Biochemist: The target is an ASCH domain-containing protein from Negativicutes.

Target sequence: MMSLNFQAPKHEKLLMARKKNCTVRLGDVRKQYPESSIVWITTGKKYDVKKRLYTAFIDKVRVKKFSELTSADLGHQNPEIDTIEGLRLDFEEIYKRRITLDDIVTVIYFSEVL

Starting minibinder: QEEEEESESARKLREALKRKAKAQIRQELRPIQNQIERLAAEGGSAEAVRRLEAIRDSAMVSFQYFLQELNKAIDKILKSQ

Computed backbone of the complex, before any changes:
């Protein structure tokens, strides 16, 4: 069974509170996280042992331009980052490259099942 | 098929099937998960817990396969309209 992992420690608090039910990933990653699949929600840095939080159902997967992110996408992804520009800056920090509004992202909605 | 090209009726059908699938997963697997949690809380052997977890994980894989096949069938029906 596949995992949807979150590396930043700040995400674990939001995930455990069930306040984060969306993630935005750079690129087209639909093949890795197909809609209607079941995944472990995990936390941990790239080379660390991952902590399993809960199992989730992938409710919706959409590929769009960064500029096409909606306020719903942003709020469900991280309610503390409520602007496209705020998320773009966050992505530049995470990915260590320039991120533009024309970059392709995958928006993944999920919900706890166990 | 391209979900951006789906009609409103097709979208509602898929949403209803996802809700039903999630409810069925919870209904069938919650008892196994409760057994895992109870055995772990009572100090049961790690090996027994791992066996129950393997059963749960296998059932989840079966649900995932079934959902993939169901979505393929829905795609075919909607294309034939």

Structural biologist: Every structure and binding outcome here is predicted by computation rather than measured.

Biochemist: Which way does R30Q+F63Y move binding?

Structural biologist: Downward, in the prediction. Arg30, on the binder's first helix, rests against the target's terminal Leu114, which the shorter glutamine only grazes. Position 63, on the second helix, hardly reaches target Ile38 with either ring. We keep the starting design.

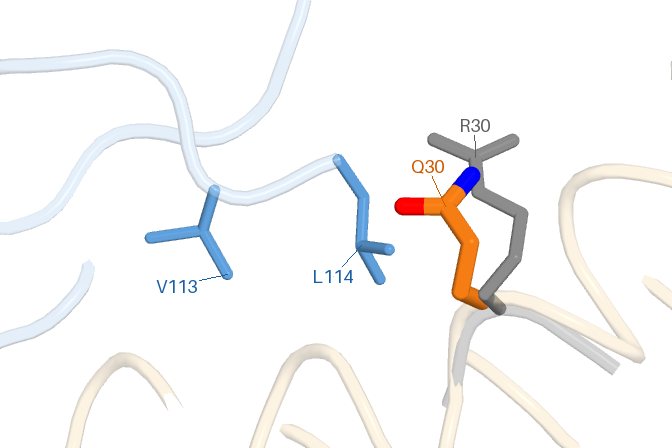
R30Q beside target Val113 and Leu114, with the old side chain gray, the new one orange and target residues blue. These views use one predicted model apiece and draw its polar contacts as dashes; the description keeps to bonds found in a majority of the models.

Biochemist: Does L29H+L67M help or harm?

Structural biologist: It harms predicted binding. His29 still meets target Leu114 and adds Val113, but brings a polar ring to nonpolar partners. Met67 trades leucine's contact with target Phe57 for Ser36. Either could weaken hydrophobic packing.

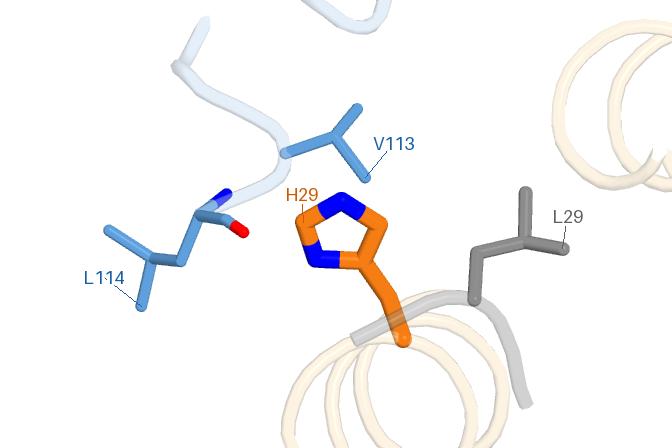
L29H beside target Val113 and Leu114.

Biochemist: Would R30Y+L67P beat the best design so far?

Structural biologist: Probably not; it is predicted to fall far short, with no reliable placement on the target. Both mutations replace interface residues, and proline probably disrupts the second helix where Leu67 meets target Phe57.

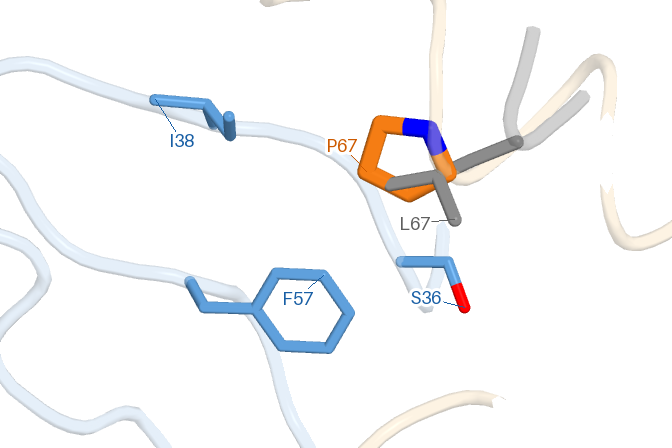
L67P with target Ser36, Ile38 and Phe57.

Biochemist: Will the target be bound less tightly after R56D+Q64I+L67F?

Structural biologist: Yes, much less tightly by prediction, and the binding position becomes uncertain. Arg56 had lain against target Trp40 and Leu114, and Leu67 against Phe57. Gln64 had hydrogen-bonded to the backbone of target Ile38, which isoleucine's side chain cannot do.

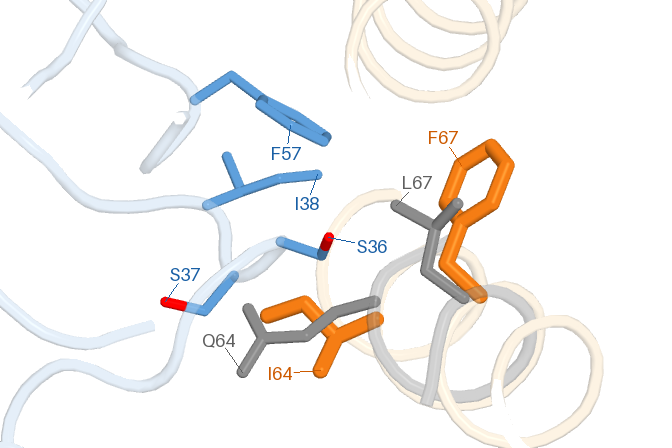
Q64I and L67F laid onto the earlier design's pose, with target Ser36, Ser37, Ile38 and Phe57.

Biochemist: Is L29M+Q33G+R56Q affinity-enhancing, affinity-reducing or neutral?

Structural biologist: Affinity-reducing, as modelled. All three original side chains press against target Leu114, while their replacements just brush it. Gln56 removes a positive charge near target Arg52 but gives up Trp40, so lost packing may outweigh any electrostatic relief.

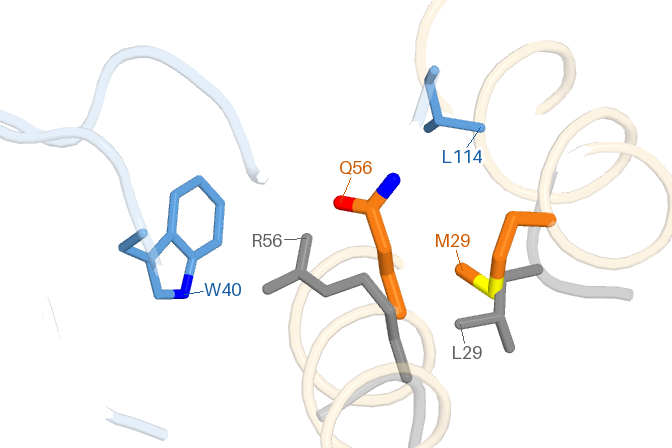
R56Q and L29M with target Trp40 and Leu114.

Biochemist: Where does E3Y+R26Y+M60V belong: stronger binder, weaker binder or no change?

Structural biologist: Weaker binder, computationally. Tyr3 loses a salt bridge to target Arg62, and Tyr26 a hydrogen bond to the target's Glu112 backbone. Met60, on the second helix, spans target Met1, Ile38, Thr55 and Leu114; the short valine keeps only Met1.

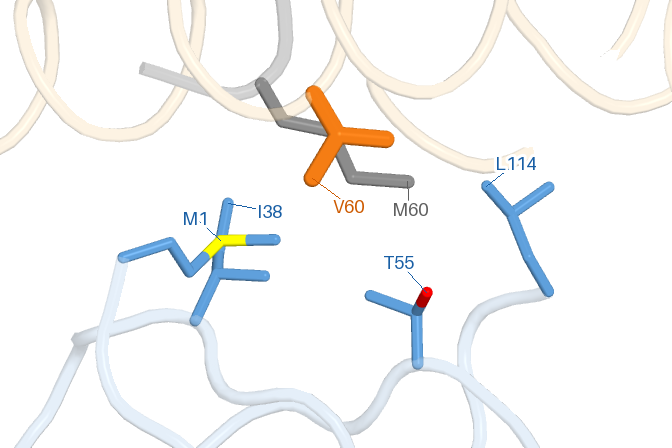
M60V with target Met1, Ile38, Thr55 and Leu114.

Biochemist: In which direction does M60N+Q64L+L67N take binding?

Structural biologist: Sharply down in the prediction, with no dependable docked arrangement. Polar asparagines replace two hydrophobic contact residues, while Leu64 cannot hydrogen-bond through its side chain to target Ile38. That reverses the chemistry along this face of the helix.

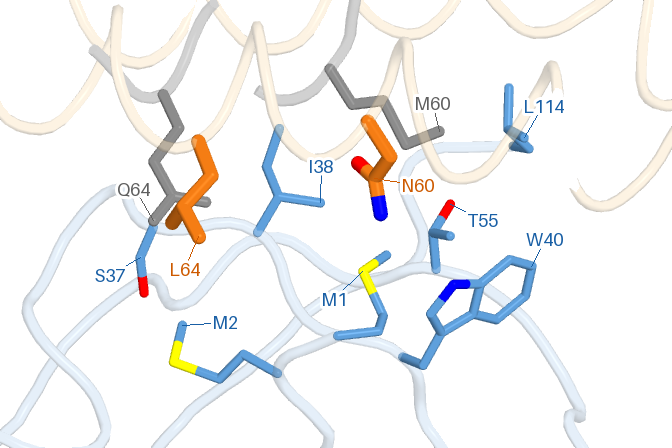
M60N and Q64L with target Met1, Met2, Ser37, Ile38, Trp40, Thr55 and Leu114.

Biochemist: Tell me plainly, does I25V+M60A+Y65D help or harm?

Structural biologist: It is expected to harm. Val25 preserves isoleucine's contacts with target Ile38 and Val113, and position 65 has no lasting contact either way. Ala60 no longer reaches target Thr55 or Leu114, making it the likeliest cause.

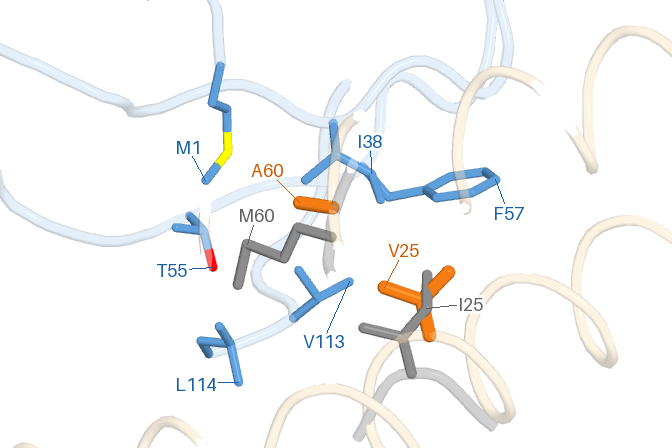
M60A and I25V with target Met1, Ile38, Thr55, Phe57, Val113 and Leu114.

Biochemist: If built, would Q1N+E28A outdo the best design so far?

Structural biologist: Most likely, yes, the prediction says, so both mutations carry forward. Neither the binder's first residue nor position 28, in its first helix, steadily touches the target before or after. Alanine may favor the helix, but the contacts don't explain the gain. Binder Arg26 does pick up target Phe57 and Ser111, though it also does so with L29H+L67M.

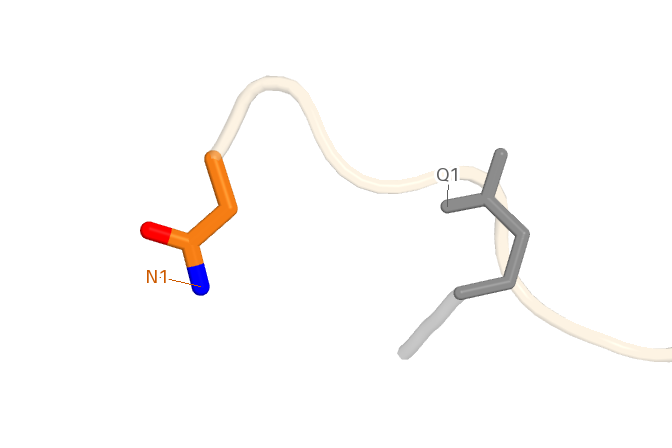
Q1N, with the old binder laid onto the new pose and no target residue close enough to draw.

Biochemist: Does R14K+Q64S+Q68V loosen the hold on the target?

Structural biologist: No, it tightens the predicted hold, and this becomes the best design so far. Ser64 keeps glutamine's hydrogen bond to the target's Ile38 backbone with a smaller side chain. Position 68 moves from target Ser36 to Ser37, and binder Asn71 takes up Ser36. Position 14 stays out of contact. Compact residues may seat the helix better against this strand, though no mutation is isolated.

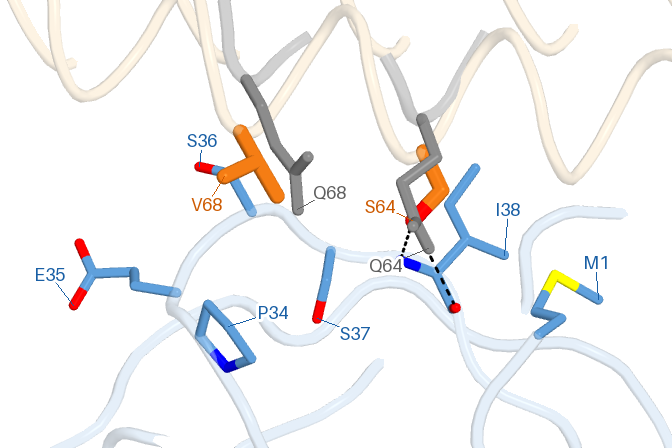
Q64S and Q68V with target Met1, Pro34, Glu35, Ser36, Ser37 and Ile38.

Biochemist: How would you categorise the effect of Q33R+M60N+L67Q on affinity?

Structural biologist: As reducing predicted affinity. Arg33 maintains contact with target Leu114, but Asn60 retains only Met1, losing Ile38, Thr55 and Val113. Gln67 gains a hydrogen bond to the target's Ser36 backbone while leaving Ile38. That bond apparently cannot repay the lost nonpolar contact.

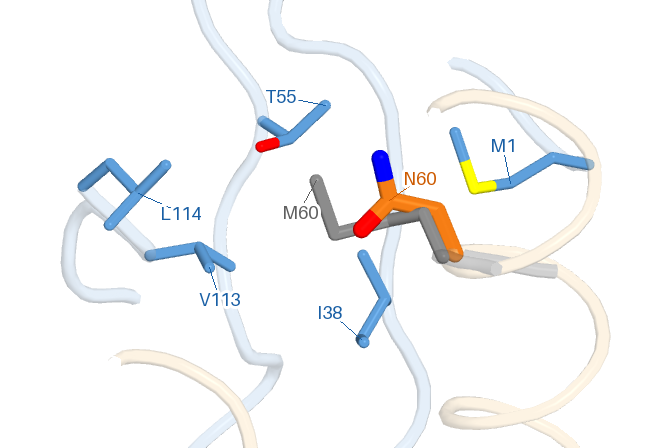
M60N with target Met1, Ile38, Thr55, Val113 and Leu114.

Biochemist: Stronger, weaker or unchanged for R19A+M60A+N71L?

Structural biologist: Much weaker, as computed. Position 19 has no stable contact either way. Ala60 merely skims target Met1 and Ile38, and Leu71 loosens asparagine's contact with target Ser36. Binder Leu29 and Leu67 also lose target Leu114 and Phe57, respectively.

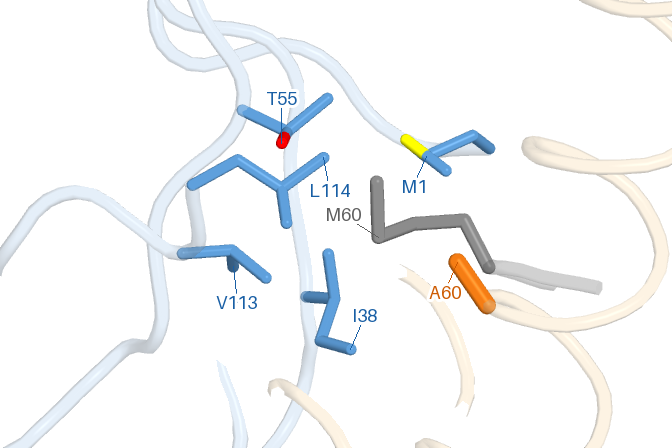
M60A with target Met1, Ile38, Thr55, Val113 and Leu114.

Biochemist: Does binding rise or fall with I25Y+L67H+V68E?

Structural biologist: It falls steeply in the model, and the binder shifts. Tyr25 keeps target Phe57, adds Ile38 and hydrogen-bonds to the Ser36 backbone. However, His67 loses leucine's contacts with Ile38 and Phe57, and Glu68 leaves Ser37. The bulky tyrosine may gain its contacts at the second helix's expense.

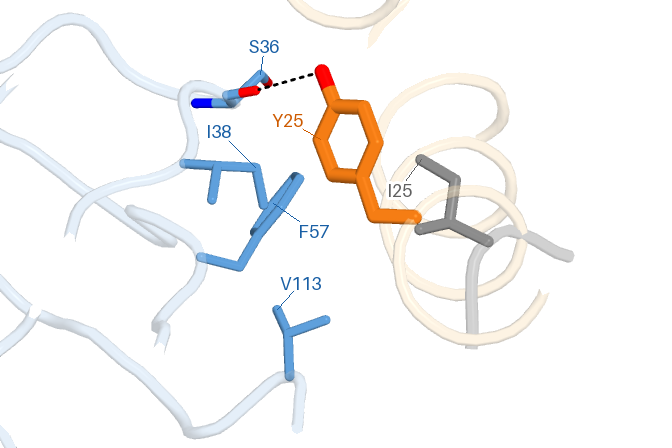
I25Y with target Ser36, Ile38, Phe57 and Val113.

Biochemist: Is M60A+N71L, keeping Arg19, helpful or harmful?

Structural biologist: Very harmful to predicted binding, so the earlier loss doesn't require R19A. Ala60 holds only target Ile38, Leu71 scarcely meets Ser36, and binder Leu67 again loses target Phe57. The shares of the two mutations remain unresolved.

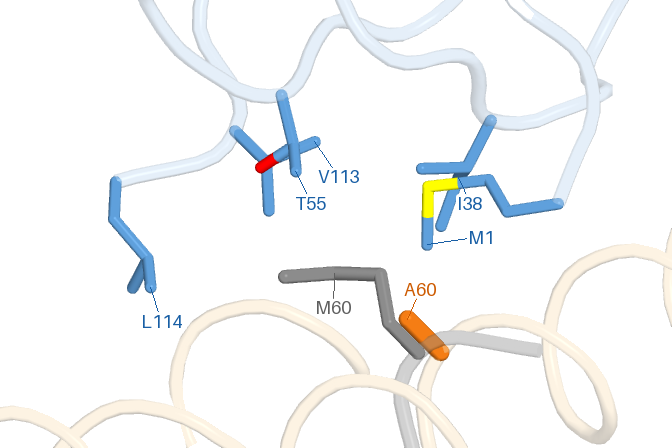
M60A with target Met1, Ile38, Thr55, Val113 and Leu114.

Biochemist: Could K22H+L29A+V61L overtake the best design so far?

Structural biologist: Probably not; its predicted binding falls short. His22, on the first helix, keeps target Phe57 but, being shorter and mostly neutral, loses lysine's salt bridge to Asp59. Ala29 still meets target Leu114 with less surface to offer, and Leu61's firmer contact with target Met1 doesn't appear to compensate.

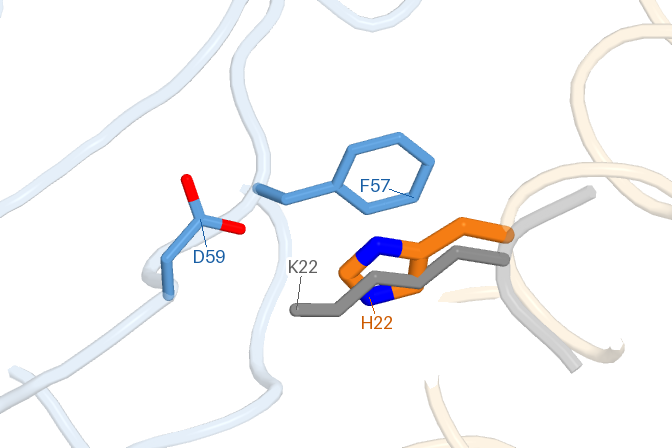
K22H with target Phe57 and Asp59.

Biochemist: Is the target held less tightly with R26M+M60W?

Structural biologist: Yes, far less tightly in the prediction. Met26 gives up arginine's packing against target Phe57 and Val113 and its hydrogen bonds to the Glu112 and Val113 backbone. Trp60 reaches target Phe57 but leaves Met1 and Thr55. The binder shifts and its Ser64 loses the hydrogen bond to target Ile38, suggesting that the rigid ring fits poorly.

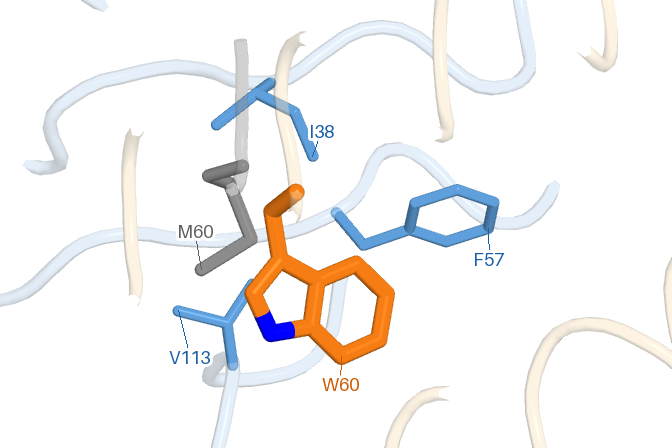
M60W, with the old binder laid onto the new pose, beside target Ile38, Phe57 and Val113.

Biochemist: Does L13E+K18M+V61A count as enhancing, reducing or neutral?

Structural biologist: It enhances predicted affinity, and all three mutations are kept. The contacts don't show why: Met18 gives up lysine's salt bridge to target Glu35 and only brushes Ser36, while position 61 grazes target Met1 as before. Position 13 makes no steady contact, though glutamate might suit a solvent-facing helix position better than leucine.

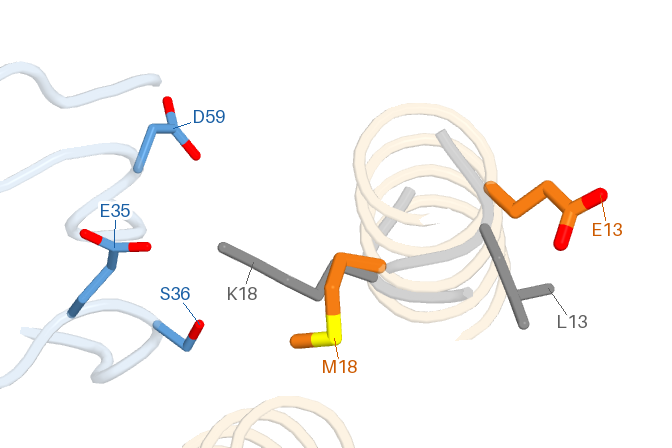
K18M and L13E with target Glu35, Ser36 and Asp59.

Biochemist: Which bin takes L29I+V68D: stronger, weaker or no change?

Structural biologist: Weaker, by a wide predicted margin. Ile29 preserves the contact with target Leu114. Asp68 loses valine's fit against target Ser37 and hovers near Pro34, Glu35 and Ser36, where Glu35 may repel it. Both replacements also tend to form helices less readily than leucine does.

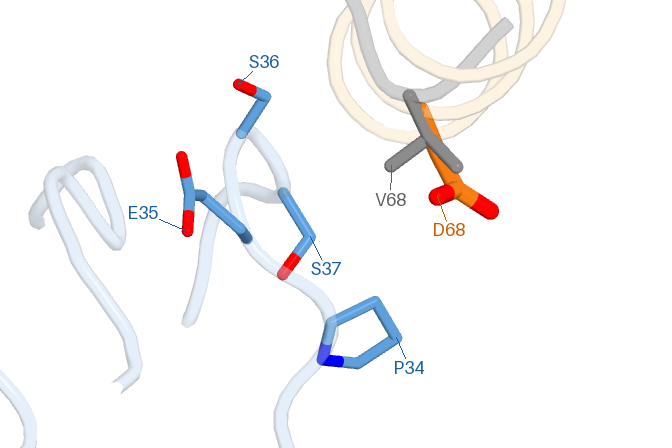
V68D with target Pro34, Glu35, Ser36 and Ser37.

Biochemist: Which way does binding go with L29E+S64D+V68H?

Structural biologist: Far downward, as predicted, with no trustworthy bound position. Glu29 puts a charge where leucine met target Leu114, Asp64 puts one where serine met the Ile38 backbone, and His68 adds bulk where valine met Ser37. Any of these could be costly.

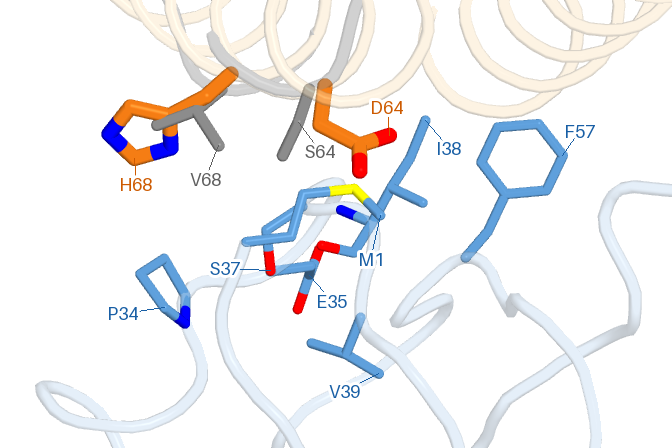
V68H and S64D laid onto the earlier design's pose, with target Met1, Pro34, Glu35, Ser37, Ile38, Val39 and Phe57.

Biochemist: Which design is best overall?

Structural biologist: The one combining Q1N+E28A, R14K+Q64S+Q68V and L13E+K18M+V61A. It is predicted to bind far better than the start, with a confidently modelled interface.

Final sequence: NEEEEESESARKEKEALMRKAKAQIRQALRPIQNQIERLAAEGGSAEAVRRLEAIRDSAMASFSYFLVELNKAIDKILKSQ

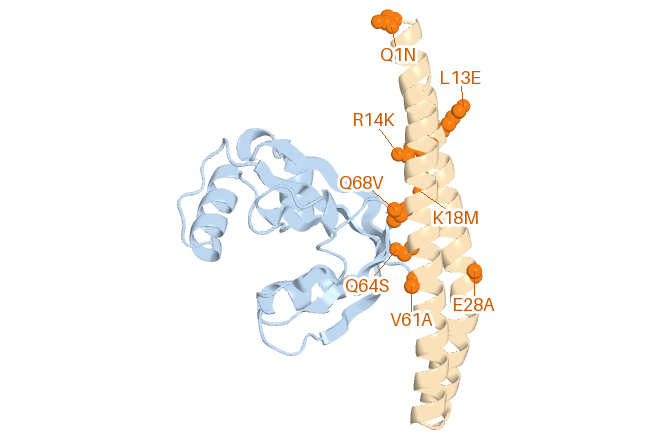
The whole final complex, with the target pale blue, the binder pale orange and side chains that differ from the start as orange spheres.

Biochemist: What does this target want from a binder?

Structural biologist: The predictions favor two helices covering its strands and C-terminal tail, though grouped mutations leave each individual preference an inference.

On the binder's first helix, they favor Lys22 pairing with target Asp59, hydrophobic Ile25 against Phe57, and Arg26 hydrogen-bonding to Ser111 and the backbone of Glu112 and Val113. Binder Leu29 and Gln33 cover target Leu114.

On the second helix, they favor long, flexible Met60 across target Met1, Thr55, Val113 and Leu114, and Leu67 against Ser36 and Phe57. Every design replacing either has weaker predicted binding. Position 64 suits a small, neutral hydrogen-bonding residue at the target's Ile38 backbone, position 68 a compact nonpolar one against Ser37, and position 71 asparagine beside Ser36.

They disfavor short or bulky substitutes at 60, polar residues or proline at 67, acidic or large hydrophobic residues at 64, and acids at 68. An added hydrogen bond does not appear to make up for lost hydrophobic packing.